# Substitutions in a minibinder against a bacterial transcriptional regulator

The target was a bacterial transcriptional regulator, possibly a single domain of it. Its site was a mostly helical surface, with a hydrophobic patch bordered by acidic side chains and a nearby loop bearing an arginine.

Target sequence: MRLNKASLFALFAVLELASDPERQLSTGEIASKYGVSPHHLAKIMRDLVHEGLVQAVRGVGGGYRFSGNIQRTTLLDIIQMFENLESELDVPHGSPLDVPILAELKSIANEIDDLTKAVLDTITLETALKGARQRAEI

Starting binder, 76 residues: SEEEIKQAQLLEDERRILRSLRVFHRHLRMNKGRLRIAEEAGDEEAARKARALIRQVKFNIAFAQAKLAEVRARRQ

Predicted starting complex, target first:
């Protein structure tokens, strides 16, 4: 699976903030750490605020703080904000009859999509953070 | 109440994990069928690919079962 930039940047921001929920970080600080455009990240942060995953901190210093729940939020919850994972094959409708080969291809595509969603929905932010911490200890 | 909200959330978490497990078990059955076909045809490359997918989905099942046990323990 290949994530678009918005999904990837959202995962970076949410996991970075969730790793220390009391910490405030600006868009610029997060963008600098992960080598991403601050402009693109700012748009993504607005969506994350709207979904309640982060909150904007007003006043001197500014920035963002994690406001989600690492034990319940999954990678699927975040990725689905920025990816269409329910793609179906667009079938040319030159014939109204279902062709057995096309039906098989649709079934295969759906099983791949279902498997991708099922895996992502078992990985909470807590699980991903534990994995990152373990890699840092090597 | 807070306890009623917590129990509703844990129940929903359990339902999501069970949905993922249904998908994994369907995929396991599918690839076991593909393995049988490949073995009957003597197609060693297809058999190797099917075995690799079976191993991967078995890891996914075990991981999801561990998460399910965690959620069920929190509900009790």
């Amino acid at each position: 699976m290949r994530l678009n930039k918005a999904s990837l940047f959202a995962l970076f921001a949410v996991l970075e903030l969730a790793s220390d929920p009391e910490r405030q970080l600006s868009t610029g600080e997060i963008a600098s750490k992960y080598g991403v455009s601050p402009h693109h990240l700012a748009k993504i942060m607005r969506d994350l605020v709207h979904e309640g995953l982060v909150q904007a901190v007003r006043g001197v210093g500014g920035g963002y703080r994690f406001s989600g729940n690492i034990q319940r939020t999954t990678l699927l919850d975040i990725i689905q904000m920025f990816e269409n994972l329910e793609s179906e094959l667009d079938v040319p409708h030159g014939s109204p009859l279902d062709v057995p080969i096309l039906a098989e291809l649709k079934s295969i595509a759906n099983e791949i999509d279902d498997l991708t969603k099922a895996v992502l929905d078992t990985i909470t932010l807590e699980t991903a953070l534990k994995g990152a911490r373990q890699r840092a200890e090597i | 109440s807070e306890e009623e909200i917590k129990q509703a959330q844990l129940l929903e978490d359990e339902r999501r994990i069970l949905r993922s497990l249904r998908v994994f078990h369907r995929h396991l059955r599918m690839n076991k069928g593909r393995l049988r076909i490949a073995e009957e045809a003597g197609d060693e490359e297809a058999a190797r690919k099917a075995r690799a997918l079976i191993r991967q989905v078995k890891f996914n099942i075990a991981f999801a079962q561990a998460k399910l046990a965690e959620v069920r323990a929190r509900r009790q």

The binder's first helix lay along target residues E111 to T122 and reached the loop at R72 and T74, while its second helix met target T122 and T127. All structures and outcomes here were computed, and none was tested experimentally. Each variant was made from the template, meaning the best design up to that point.

## R16Q/M30F/K67E

For R16Q/M30F/K67E, the prediction was greatly reduced binding. In the template, binder R16 formed salt bridges with target D77 and D121 and a hydrogen bond to T74. Binder M30 rested against target E111, and binder K67 hydrogen-bonded to target T127. The variant could not be placed reliably, and no single substitution could be blamed.

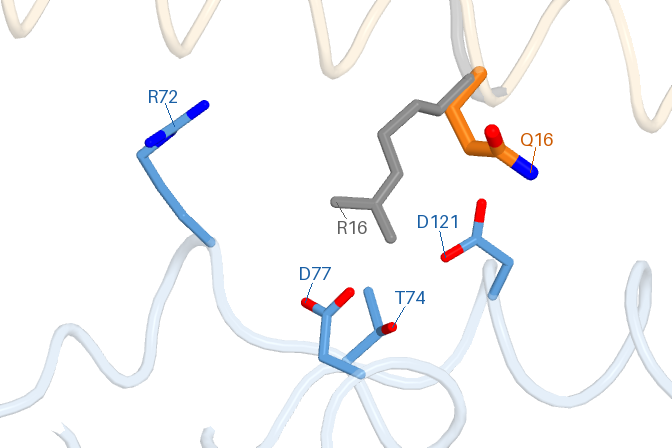
R16Q laid onto the template's pose, with the old side chain in gray, the new in orange, and target R72, T74, D77 and D121 in blue. Dashes in these pictures mark polar contacts in a single prediction; some don't hold up in repeat predictions, and the text doesn't count them.

## Q9E/M30R/R75M

Q9E/M30R/R75M was predicted to favor binding and became the template. Binder E9 kept the glutamine's packing against target R72 and added a salt bridge, a plausible but unisolated source of the gain. Binder R30 only grazed target E111, where methionine had packed, and binder position 75 made no lasting contact before or after.

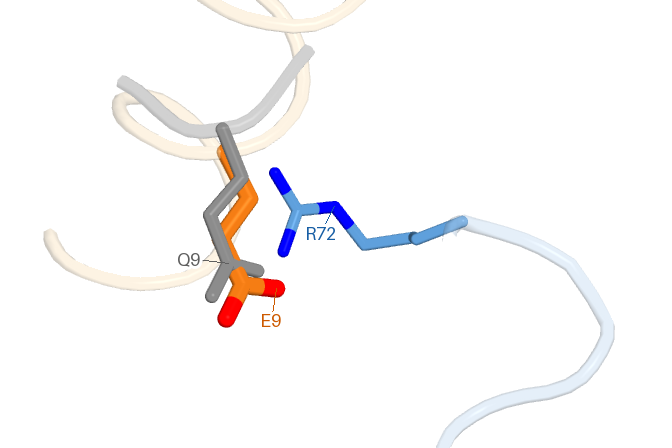
Q9E beside target R72.

## V23L

Given V23L, the binder was expected to bind worse. Both valine and leucine packed against target D114 and A118, so the contacts did not explain the loss. The larger leucine may have fitted less well between the helices.

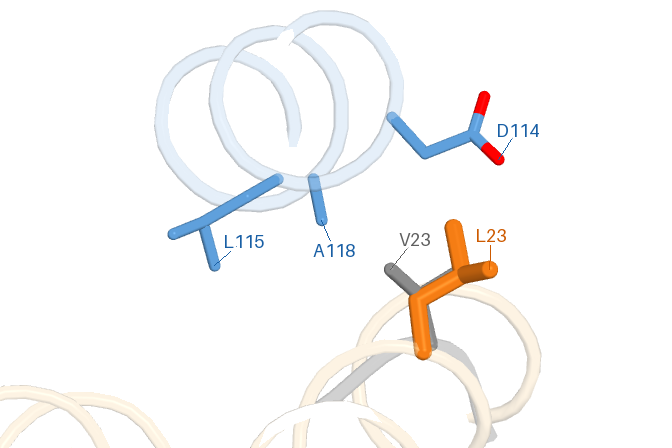
V23L with target D114, L115 and A118.

## E12M/R26T/R34E

E12M/R26T/R34E probably impaired binding, as modelled. The salt bridges from binder R26 to target D114 and from binder R34 to target E111 disappeared, and binder D13 stopped packing against target R72. Binder position 12 only brushed R72 in either form. Removing positive charge opposite an acidic surface was a likely cause.

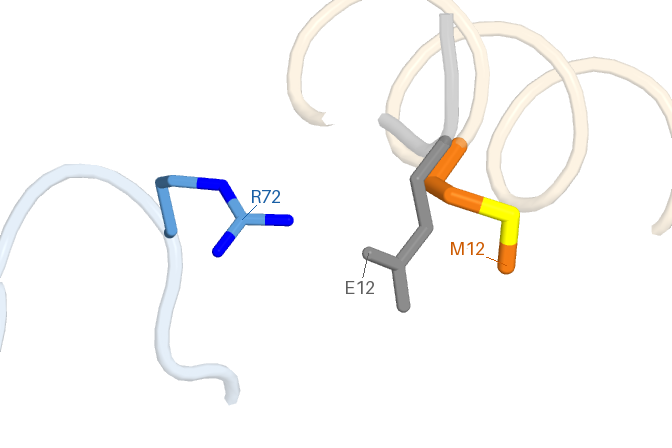
E12M near target R72.

## E9Q/R16Q

The predicted result of E9Q/R16Q was a large reduction in binding. Binder Q9 still lay against target R72 but formed no salt bridge. Binder Q16 scarcely reached target D121, whereas arginine had paired with both D77 and D121. Both variants containing R16Q fared badly, suggesting a need for arginine's reach or charge, although neither tested it alone.

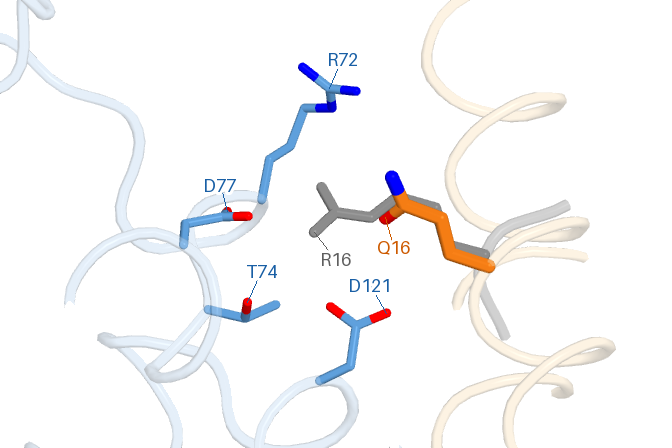
R16Q among target R72, T74, D77 and D121.

## S20Y/R34Y

Within the binding region, S20Y/R34Y strongly disfavored predicted binding, and no dependable complex emerged. Binder S20 had sat against target A118 and hydrogen-bonded to its backbone, while binder R34 had paired with target E111. A tyrosine ring may not have fitted the serine's close quarters, but the lost charge could also have contributed.

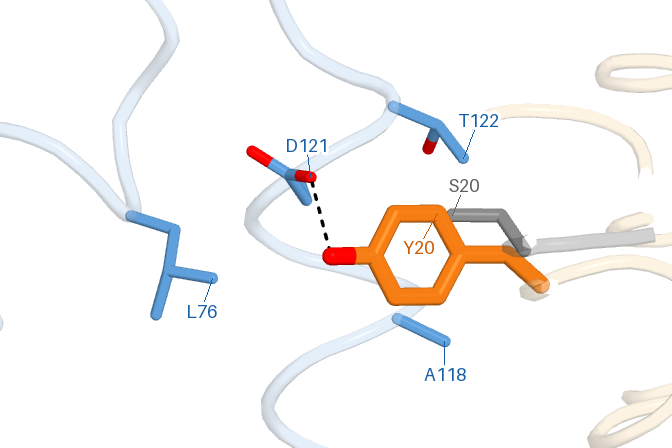
S20Y with target L76, A118, D121 and T122.

## R26E/H27T/L53N

With R26E/H27T/L53N, the binder was expected to bind about as well as before, and the template was kept. Binder E26 lost the arginine's salt bridge to target D114. Binder T27 still packed against target L115 but lacked the histidine's hydrogen bond to E111, and binder position 53 stayed out of contact. Both lost interactions appeared dispensable, unless the substitutions offset one another.

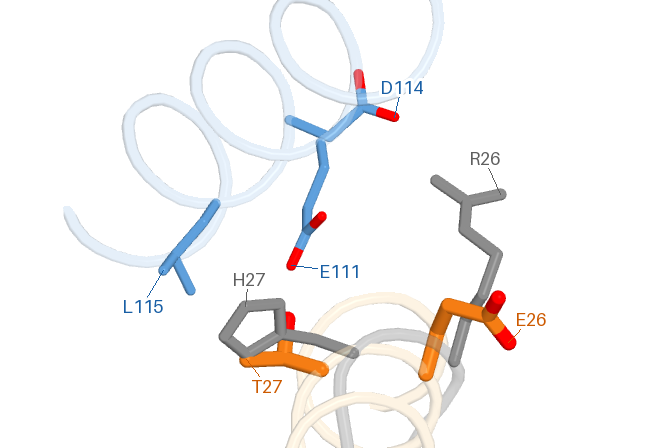
H27T and R26E opposite target E111, D114 and L115.

## H27Y

H27Y probably improved binding, according to the prediction, and was carried forward. Histidine had hydrogen-bonded to target E111 and packed against L115, whereas tyrosine packed against both. The larger ring's coverage of the target helix seemed to be worth more than the hydrogen bond.

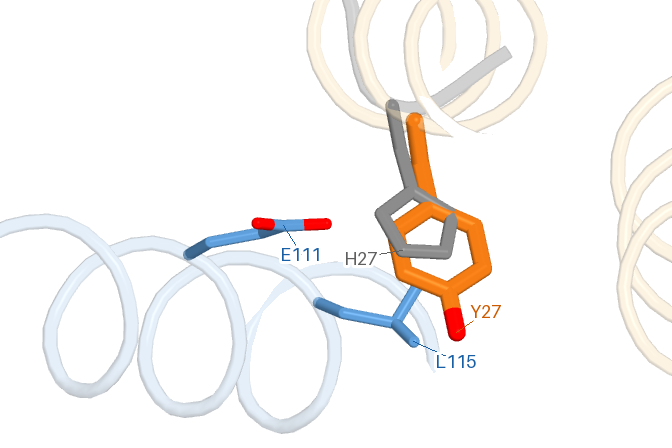
H27Y with target E111 and L115.

## F24L

The computed call on F24L was reduced binding. Binder F24 had covered target L115, A118, V119 and T122, but leucine only skimmed the first three. Binder D13 also lost its packing against target R72. Hydrophobicity alone was apparently insufficient without the ring's breadth.

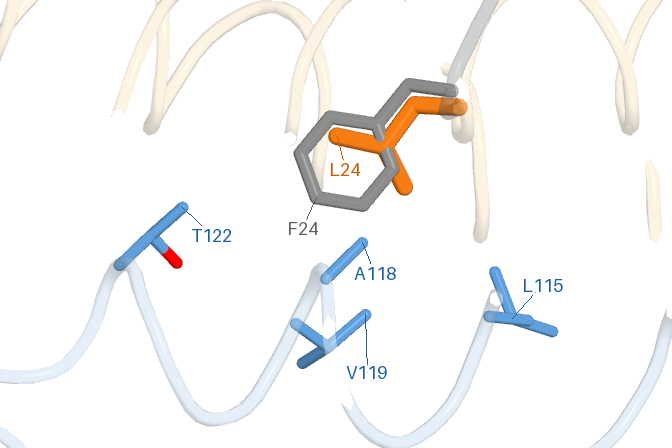
F24L facing target L115, A118, V119 and T122.

## E9W/V23I/F24S

E9W/V23I/F24S, on the binding face, was predicted to disfavor binding severely, and the binder's placement became uncertain. The substitutions removed the charge paired with target R72, enlarged the side chain against target D114 and A118, and left a small polar serine in place of the ring covering the hydrophobic patch. F24L made the last change a reasonable suspect, though the effects were not separated.

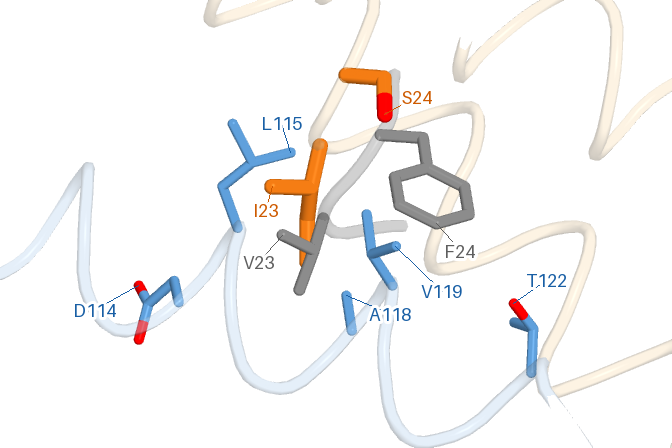
V23I and F24S with target D114, L115, A118, V119 and T122.

## N31E

Given N31E, the binder was expected to bind no differently, and the substitution was not kept. Binder N31 had made only glancing contact with target E111, and glutamate made no steady contact. Binder R30 also ceased packing against E111, at no evident cost.

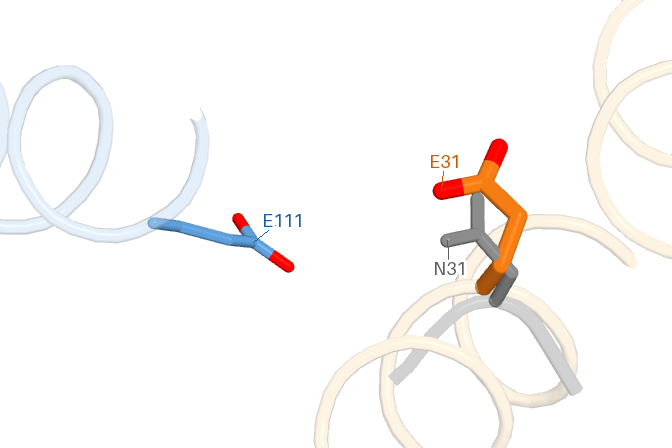
N31E near target E111.

## R30L

R30L probably impaired binding in the modelled complex. In this template, binder R30 both packed against target E111 and formed a salt bridge with it. Leucine preserved only the packing, implying that the charge pair was the useful part.

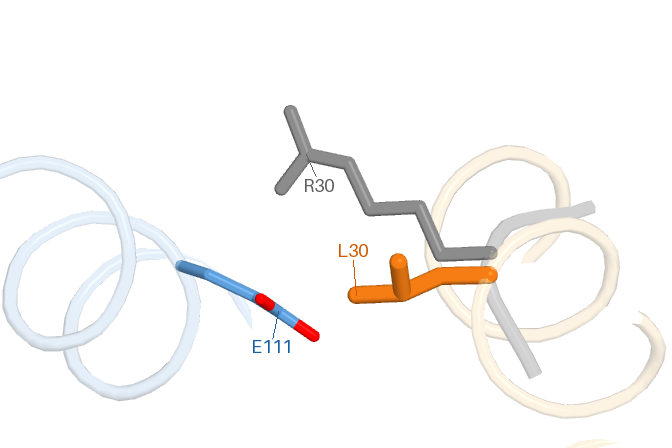
R30L beside target E111.

## F24L/Y27R/R34H

For F24L/Y27R/R34H, the prediction was much weaker binding, with no trustworthy arrangement of the complex. The binder gave up two aromatic rings that had packed around target L115, along with an arginine paired with target E111. F24L alone had cost less, so the other substitutions presumably added to the damage.

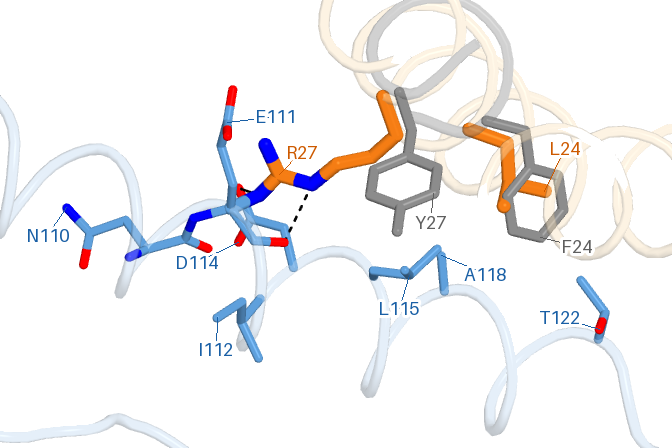
Y27R and F24L along the target helix, including E111, D114, L115, A118 and T122.

## R15Q/A46G/N60Y

R15Q/A46G/N60Y favored predicted binding and became the template. On the binder's second helix, N60 had hardly reached target V119, whereas tyrosine packed against it. Binder positions 15 and 46 had no steady contacts in either form. Elsewhere, binder E12 gained a salt bridge to target R72, and binder R30 a hydrogen bond to target S107. Fuller coverage of the hydrophobic patch was a plausible explanation, but N60Y was not tested alone.

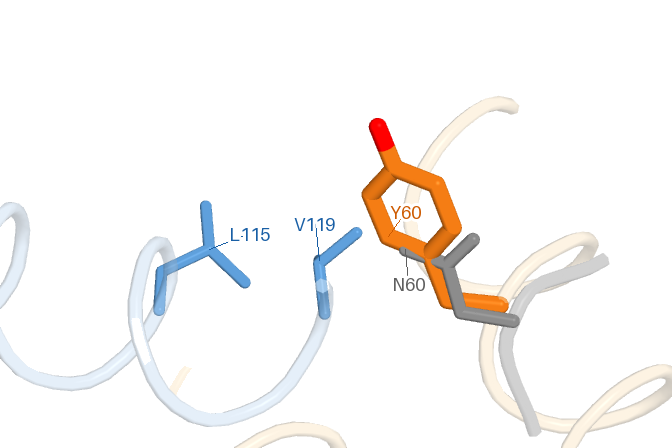
N60Y with target L115 and V119.

## K49A/K67M

With K49A/K67M, the binder was expected to bind better, and both substitutions were retained. Binder M67 traded the lysine's hydrogen bond to target T127 for light contact with T122 and T127, while binder position 49 remained off the interface. Binder R16 lost its salt bridges to target D77 and D121 and its hydrogen bond to T74. It instead packed against T74 and D121 and hydrogen-bonded to the D121 backbone. These exchanges did not clearly explain the gain.

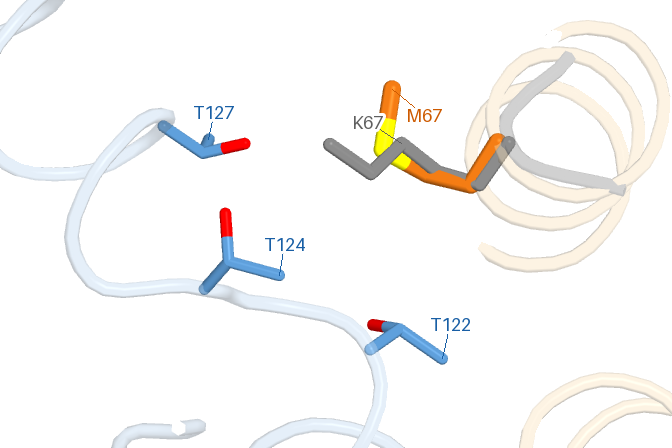
K67M near target T122, T124 and T127.

## L28K/R30L

L28K/R30L probably impaired binding, as computed. Binder L30 again kept the packing against target E111 without the salt bridge, and binder R26 lost its pairing with target D114. Binder position 28 made no steady contact either way. The result agreed with that of R30L alone.

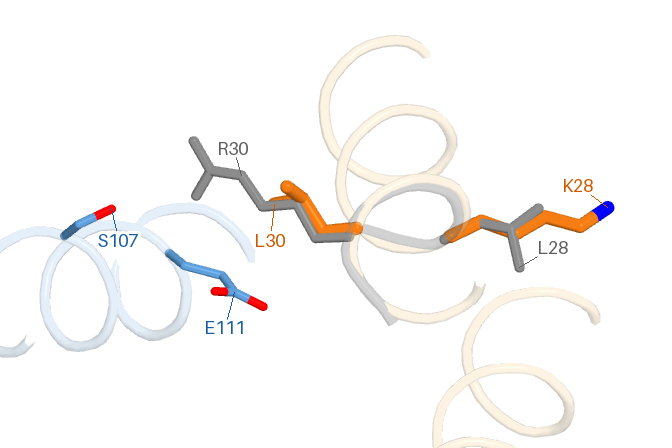
R30L and L28K with target S107 and E111.

## Final design: Q9E/R15Q/H27Y/M30R/A46G/K49A/N60Y/K67M/R75M

The best design was the template obtained with K49A/K67M. It was predicted to bind far better than the starting binder, with a confidently modelled interface.

Final sequence: SEEEIKQAELLEDEQRILRSLRVFHRYLRRNKGRLRIAEEAGDEEGARAARALIRQVKFYIAFAQAMLAEVRARMQ

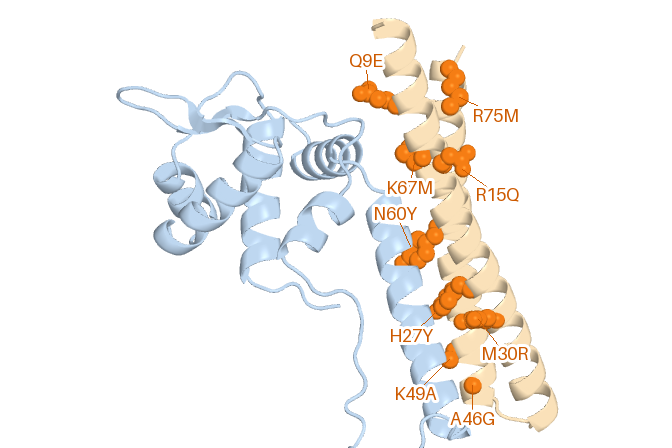
The final complex, with the target in pale blue, the binder in pale orange, and side chains that differ from the start as orange spheres.

## What the predictions favored

The predictions favored aromatic side chains over the target's hydrophobic patch. Binder F24 covered target L115, A118, V119 and T122, flanked by binder Y27 on target E111 and L115 and binder Y60 on target L115 and V119. Binder F63, never varied, lay against target T122 and T127. Near target A118, the compact binder residues S20 and V23 appeared preferable.

Around this core, complementary charges were favored: acidic binder E9, E12 and D13 at target R72, and basic binder R30 and R34 at target E111. Of these, only R30 was tested alone. Binder R16 seemed important near target T74 and D121, although its salt bridges did not persist, while binder R26 at target D114 appeared more replaceable.

The changes to avoid, on these predictions, were shrinking binder F24, enlarging positions 20 or 23, and removing the arginines at 16, 30 or 34. For positions 16, 20 and 34, that advice rested only on combined substitutions.